Substitutions in a minibinder against UreE

The target was urease accessory protein UreE from Rhodobacter capsulatus.

Target sequence: MSLMHRASRVLPAGGWSGAADHIALDYEARFLRRKRLVAASGAEFLVDLPEVTNLRGGEAFALEDGRLIEVRCGLEPVLVVTGDLTRLAWHVGNRHTPCQIEPDRLLIRDDHVLETMLRGLGARVERRMEPFRPESGAYGSGRTMGHDHGPFHVHA

Starting binder sequence: SRTARVRRLARLFRRLVRLFTPGAQERLRTRFRRALRQGDEDDAERVVAMLAHDTGLDYAALR

Predicted structure:
Amino acid sequence: MSLMHRASRVLPAGGWSGAADHIALDYEARFLRRKRLVAASGAEFLVDLPEVTNLRGGEAFALEDGRLIEVRCGLEPVLVVTGDLTRLAWHVGNRHTPCQIEPDRLLIRDDHVLETMLRGLGARVERRMEPFRPESGAYGSGRTMGHDHGPFHVHA
Amino acid sequence: SRTARVRRLARLFRRLVRLFTPGAQERLRTRFRRALRQGDEDDAERVVAMLAHDTGLDYAALR
């Protein structure tokens, strides 16, 4: 096919309905500016965003032809951590590690040094293939419903 | 120019990667160098943006 539809916008979760197609992207693959991708249907499209964007599960690429392609979080190697979650999460946060927090477990991306540290703190650590949806970095910023009034700034 | 972009990305990468554990640093350096060896500057940029995000920083403000 010599023609390929372009996605120049991302729609936030809850701001769209009726996607005809989807794509599974792991955590690293959800950071995009310009890249050719293939949706689950086999349709090729070009992501072409003005800035590198951290896509989230439940968002959608809006193609120029009006189609929507839902972003889903793909399976990837994670460490599933159980134990004293409050203290464990504090230690994970101290090491600038993206962390998914659930009522009964934490998830982090596979990292041998962190695995050793967590086990040394008494945690049970299991390696699994799961979607990874870590906590957001900053309050109220990003692409959610247009609540961001300015560029998100670095906190030193 | 493309060379200036690569230099800026490399400087940002070096500043960000030191915030990670030693094991993560080695993996991230390998990943970033691979993107550069392949001439894939967009891939190198998304690695740097991911590192900024992982450390709670706004990549757009850093560029």

All structures and changes in binding were predicted by computation, and none was confirmed by measurement.

The first mutant changed alanine 24 to valine, arginine 46 to valine and aspartate 54 to methionine, and was predicted to boost affinity greatly. In a shifted pose, binder position 46 gave up a salt bridge to target Glu28, escaped the like charge of Lys35, and packed against Leu32 and Val52 as well as Phe31. The binder's Met54 lost the aspartate's hydrogen bond to target Tyr27 but still lay against that ring and Pro98, while position 24 continued to graze target Asp111. Nonpolar side chains probably suited these largely nonpolar patches, though no single substitution could be credited. This became the working design.

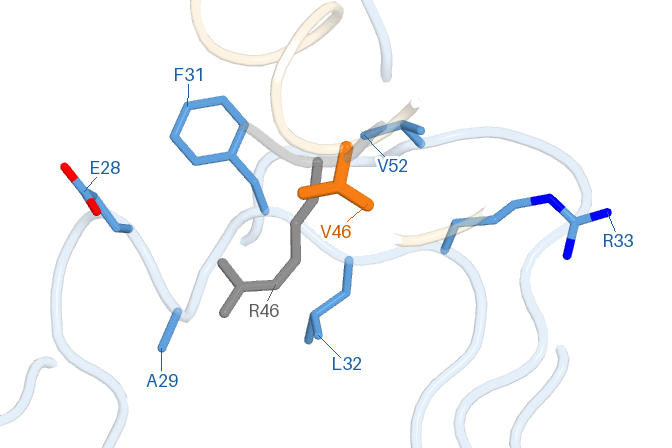
Arginine 46 to valine, with the old side chain gray, the new one orange, and target residues including Glu28, Phe31, Leu32 and Val52 blue. Here and below, any dashes link polar atoms that lie close in one sampled model; the text counts only contacts that most of the models share.

Changing valine 46 to glutamine and histidine 53 to threonine was computed to be flat for binding. The pose shifted, but the binder's Gln46 kept valine's packing partners and added hydrogen bonds to the target backbone at Arg33 and Arg34. Threonine, like histidine, rested on target Phe31. The new bonds may only have repaid the cost of taking an amide out of water. Neither substitution was kept.

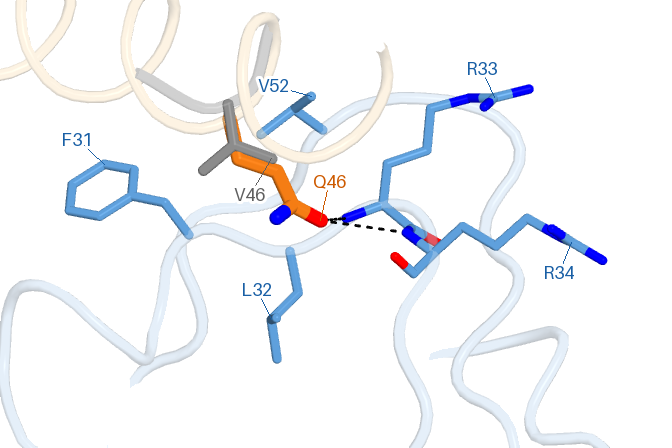
Valine 46 to glutamine, with target Phe31, Leu32, Arg33, Arg34 and Val52.

With serine 1 to glycine, valine 47 to isoleucine, histidine 53 to threonine and leucine 57 to arginine, the mutant was predicted to bind about as well as before. Binder positions 1 and 47 made no lasting contact, and Thr53 again met target Phe31. As the pose moved, the binder's Arg57 reached target Phe152, but its Phe20 left target His96. The working design stood.

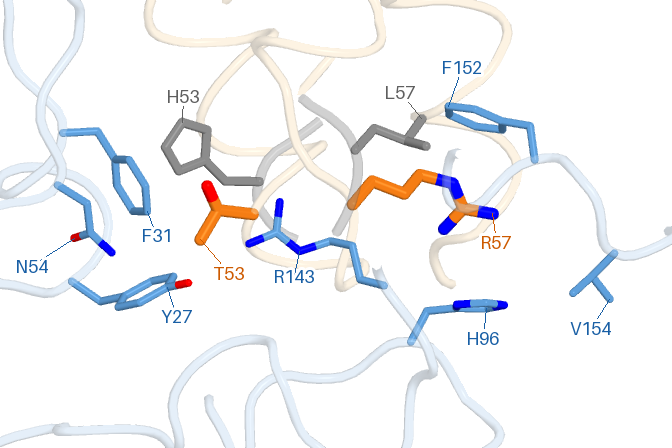
Histidine 53 to threonine and leucine 57 to arginine, with target residues including Phe31, His96 and Phe152.

When histidine 53 to threonine was paired with threonine 55 to alanine, binding was expected to strengthen. Binder position 53 stayed on target Phe31, while Ala55 only brushed target His96, where threonine had packed. These contacts did not explain the gain. Since Thr53 had appeared in neutral mutants, the smaller residue at 55 was a plausible but unproven cause. Both substitutions were carried forward.

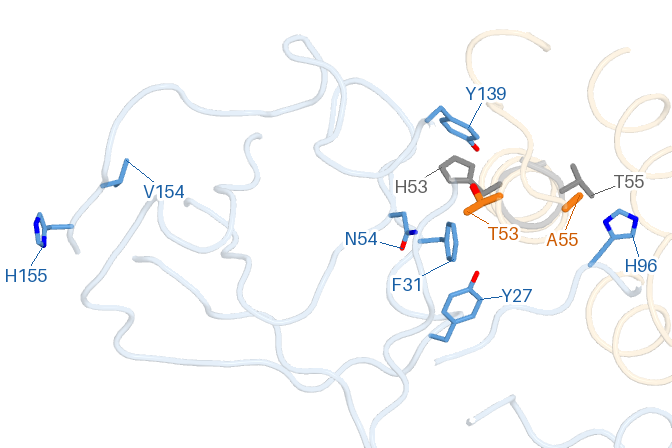
Histidine 53 to threonine and threonine 55 to alanine, with target residues including Tyr27, Phe31 and His96.

Together, phenylalanine 20 to tyrosine, leucine 28 to glutamine, arginine 34 to alanine and alanine 60 to arginine slightly boosted predicted affinity. The binder's Gln28 formed a hydrogen bond to target Glu28, which leucine had hardly reached, and its Arg60 made a new salt bridge with target Glu51. Binder Tyr20 kept a ring against target His96, where the alanine at 55 now also settled, and binder position 34 stayed out of contact. Polar partners for the target's acidic side chains may have supplied the small gain. This mutant became the working design.

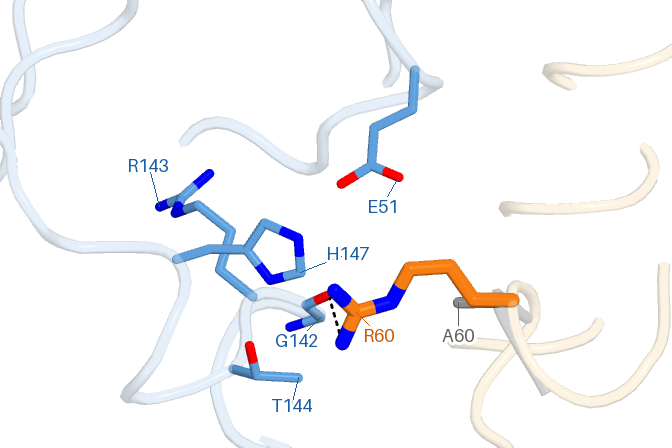
Alanine 60 to arginine, with target residues including Glu51 and Arg143.

The computed effect of alanine 10 to glutamate with aspartate 58 to arginine was neutral for binding. Neither binder position had held a steady contact, but Arg58 now lay along the target from Gly140 to Met145, making hydrogen bonds to its backbone. Meanwhile the bridge from binder Arg60 to target Glu51 disappeared, perhaps cancelling any benefit. The mutant was set aside.

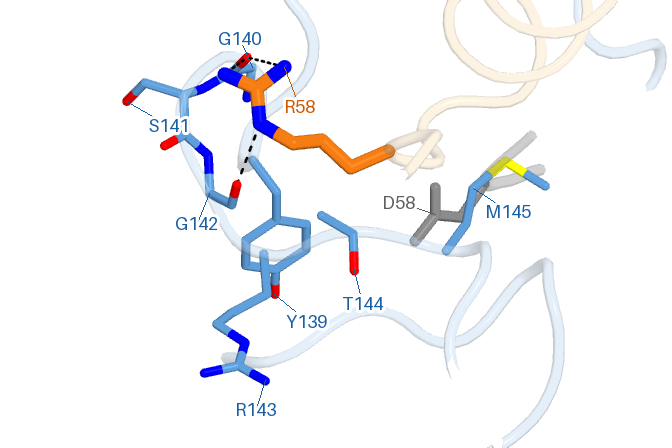
Aspartate 58 to arginine, with target Tyr139 through Met145.

The mutant carrying arginine 27 to tryptophan, aspartate 42 to tryptophan, valine 46 to phenylalanine and arginine 63 to alanine was predicted to bind far worse. It could not be placed reliably on the target, so its contacts were unknown. Phenylalanine may have been too bulky where valine had fitted against target Phe31, Leu32 and Val52, and alanine could not preserve the salt bridge from binder Arg63 to target Glu51. Either tryptophan could also have contributed. Nothing was carried forward.

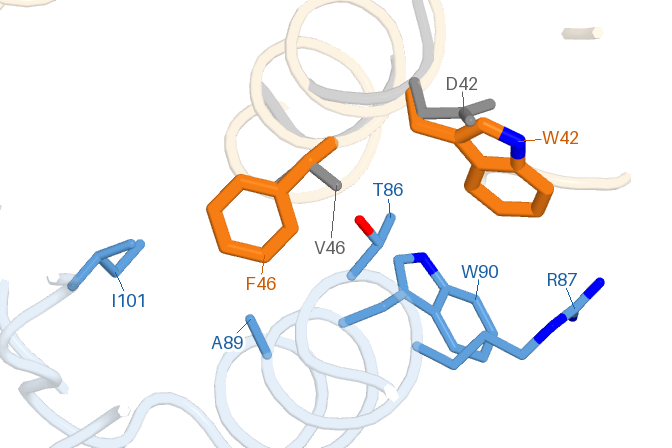
Valine 46 to phenylalanine and aspartate 42 to tryptophan, with the old binder laid onto the new pose near target Thr86, Arg87, Ala89, Trp90 and Ile101.

When arginine 8 to leucine, glutamine 28 to threonine, methionine 50 to arginine and aspartate 58 to arginine were applied, binding was expected to weaken. The binder's Thr28 lost the hydrogen bond to target Glu28. Its Arg50 gained a salt bridge to that glutamate, but brought a positive charge near target Arg109, where neutral methionine had posed no such conflict. Binder Leu8 made no lasting contact, and a hydrogen bond from Arg58 to target His149 apparently did not compensate. The working design was retained.

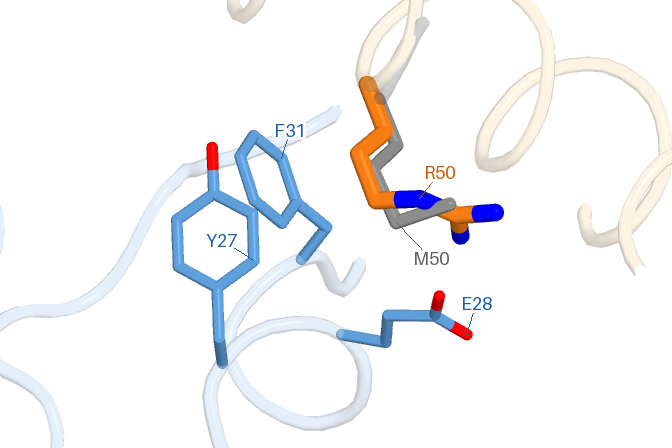
Methionine 50 to arginine, with target Tyr27, Glu28 and Phe31.

Combining alanine 4 to proline, tyrosine 20 to lysine and aspartate 58 to arginine compromised predicted affinity. In an altered pose, the binder's Lys20 traded ring packing on target His96 for a hydrogen bond to its backbone, and binder Ala55 left that histidine too. Binder Arg58 again lay near target Arg143, while Arg60 lost its salt bridge. The proline, though outside the interface, may have disturbed the binder's first helix. The mutant was dropped.

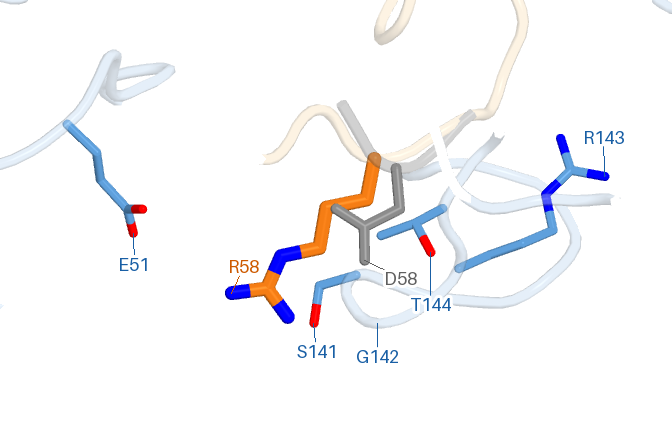
Aspartate 58 to arginine, with the old binder laid onto the new pose near target Glu51 and Ser141 through Thr144.

Arginine 18 to proline with alanine 55 to valine was computed to be negative for binding. The binder's Val55 still touched target His96, but its Leu19 and Tyr20 no longer did. Pro18 had no steady target contact, yet could have distorted the helix leading into those residues; alternatively, the branched valine may have crowded them out. Neither substitution was adopted.

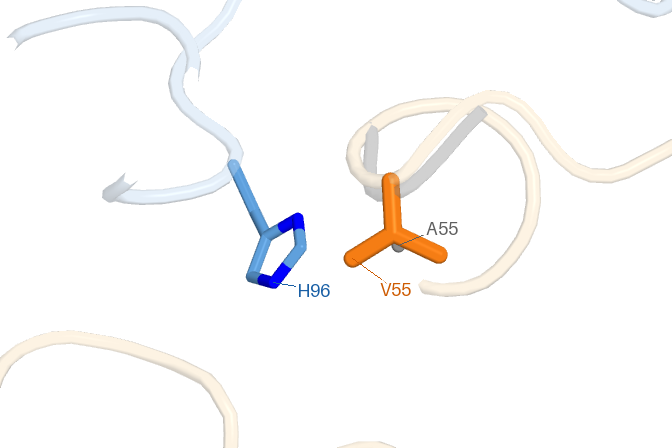
Alanine 55 to valine, with target His96.

For leucine 16 to phenylalanine with arginine 60 to alanine, the prediction was that the mutant probably bound worse. Binder position 16 stayed off the target, while Ala60 gave up the salt bridge to target Glu51. That loss was a reasonable explanation, although an effect of phenylalanine within the binder could not be excluded. The working design stayed as it was.

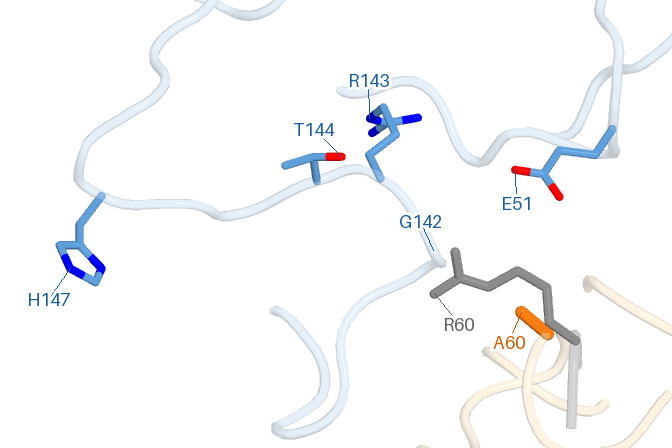
Arginine 60 to alanine, with target residues including Glu51 and Arg143.

With leucine 19 to threonine and glycine 56 to tryptophan, binding was expected to remain about the same. The binder's Trp56 spread across target Glu135 through Tyr139, where glycine had only skimmed the tyrosine, but its Thr19 loosened the contact with target His96. Either the effects offset each other or neither mattered much. They were not kept.

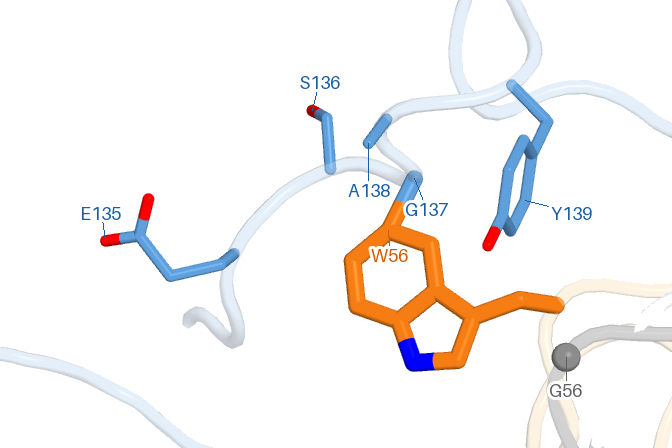
Glycine 56 to tryptophan, with target Glu135 through Tyr139.

The set of valine 24 to alanine, alanine 34 to arginine, valine 46 to arginine and arginine 60 to alanine severely compromised predicted affinity. Each restored a starting residue, and no dependable binding arrangement emerged. Returning a long, charged side chain to the target's Phe31 patch may have hurt, as may removing a partner of target Glu51, but the effects could not be separated. The mutant was discarded.

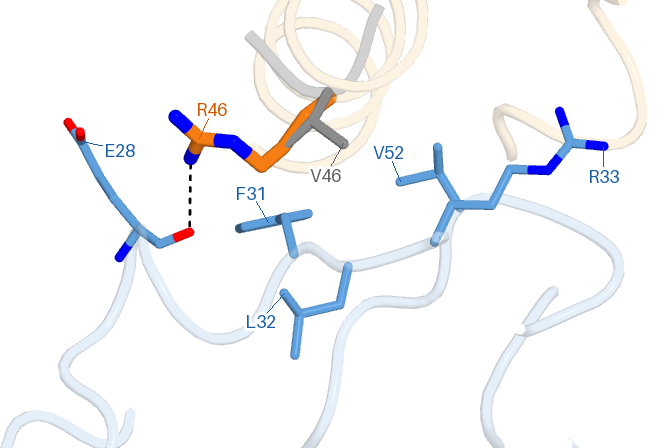
Valine 46 to arginine, with target Glu28, Phe31, Leu32, Arg33 and Val52.

The computed result of aspartate 42 to glutamate, alanine 55 to asparagine and glycine 56 to serine was negative for binding. The binder's longer Glu42 formed a salt bridge with target Arg33, but its Glu45 lost one to the same residue. Similarly, binder Asn55 gained a hydrogen bond to target His96 while Leu19 lost its packing there. The serine settled against target Tyr139. New contacts seemed largely to have displaced existing ones, and the substitutions were left behind.

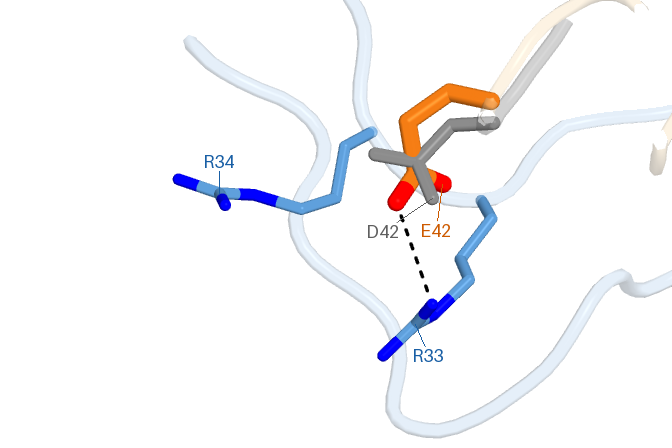
Aspartate 42 to glutamate, with target Arg33 and Arg34.

The best design overall was the fifth mutant, predicted to bind far better than the start. It carried Tyr20, Val24, Gln28, Ala34, Val46, Thr53, Met54, Ala55 and Arg60.

Final binder sequence: SRTARVRRLARLFRRLVRLYTPGVQERQRTRFRAALRQGDEDDAEVVVAMLATMAGLDYRALR

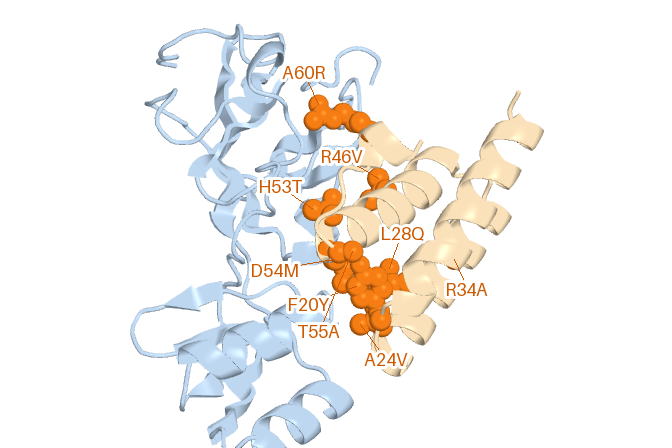
The final complex, with the target pale blue, the binder pale orange, and side chains that differ from the start as orange spheres.

The predictions favored a largely nonpolar face on the binder's third helix, set against target Tyr27, Phe31, Leu32, Val52 and Pro98. That meant a modest, uncharged residue at binder position 46 (valine, with glutamine tolerated), methionines at 50 and 54, and threonine or histidine at 53. Around target His96, they favored leucine at binder position 19, an aromatic ring at 20 and a small alanine at 55. Polar partners completed the interface: binder Thr21 for target Asp111, Gln28 and Arg31 for target Glu28, Glu45 for target Arg33, and Arg60 and Arg63 for target Glu51.

The predictions disfavored mutants with arginine or phenylalanine at 46, arginine at 50, lysine at 20, larger residues at 55, or proline in the first helix, although each came with other substitutions. Extra contacts with the target's C-terminal stretch, from Glu135 onward, brought no predicted net gain.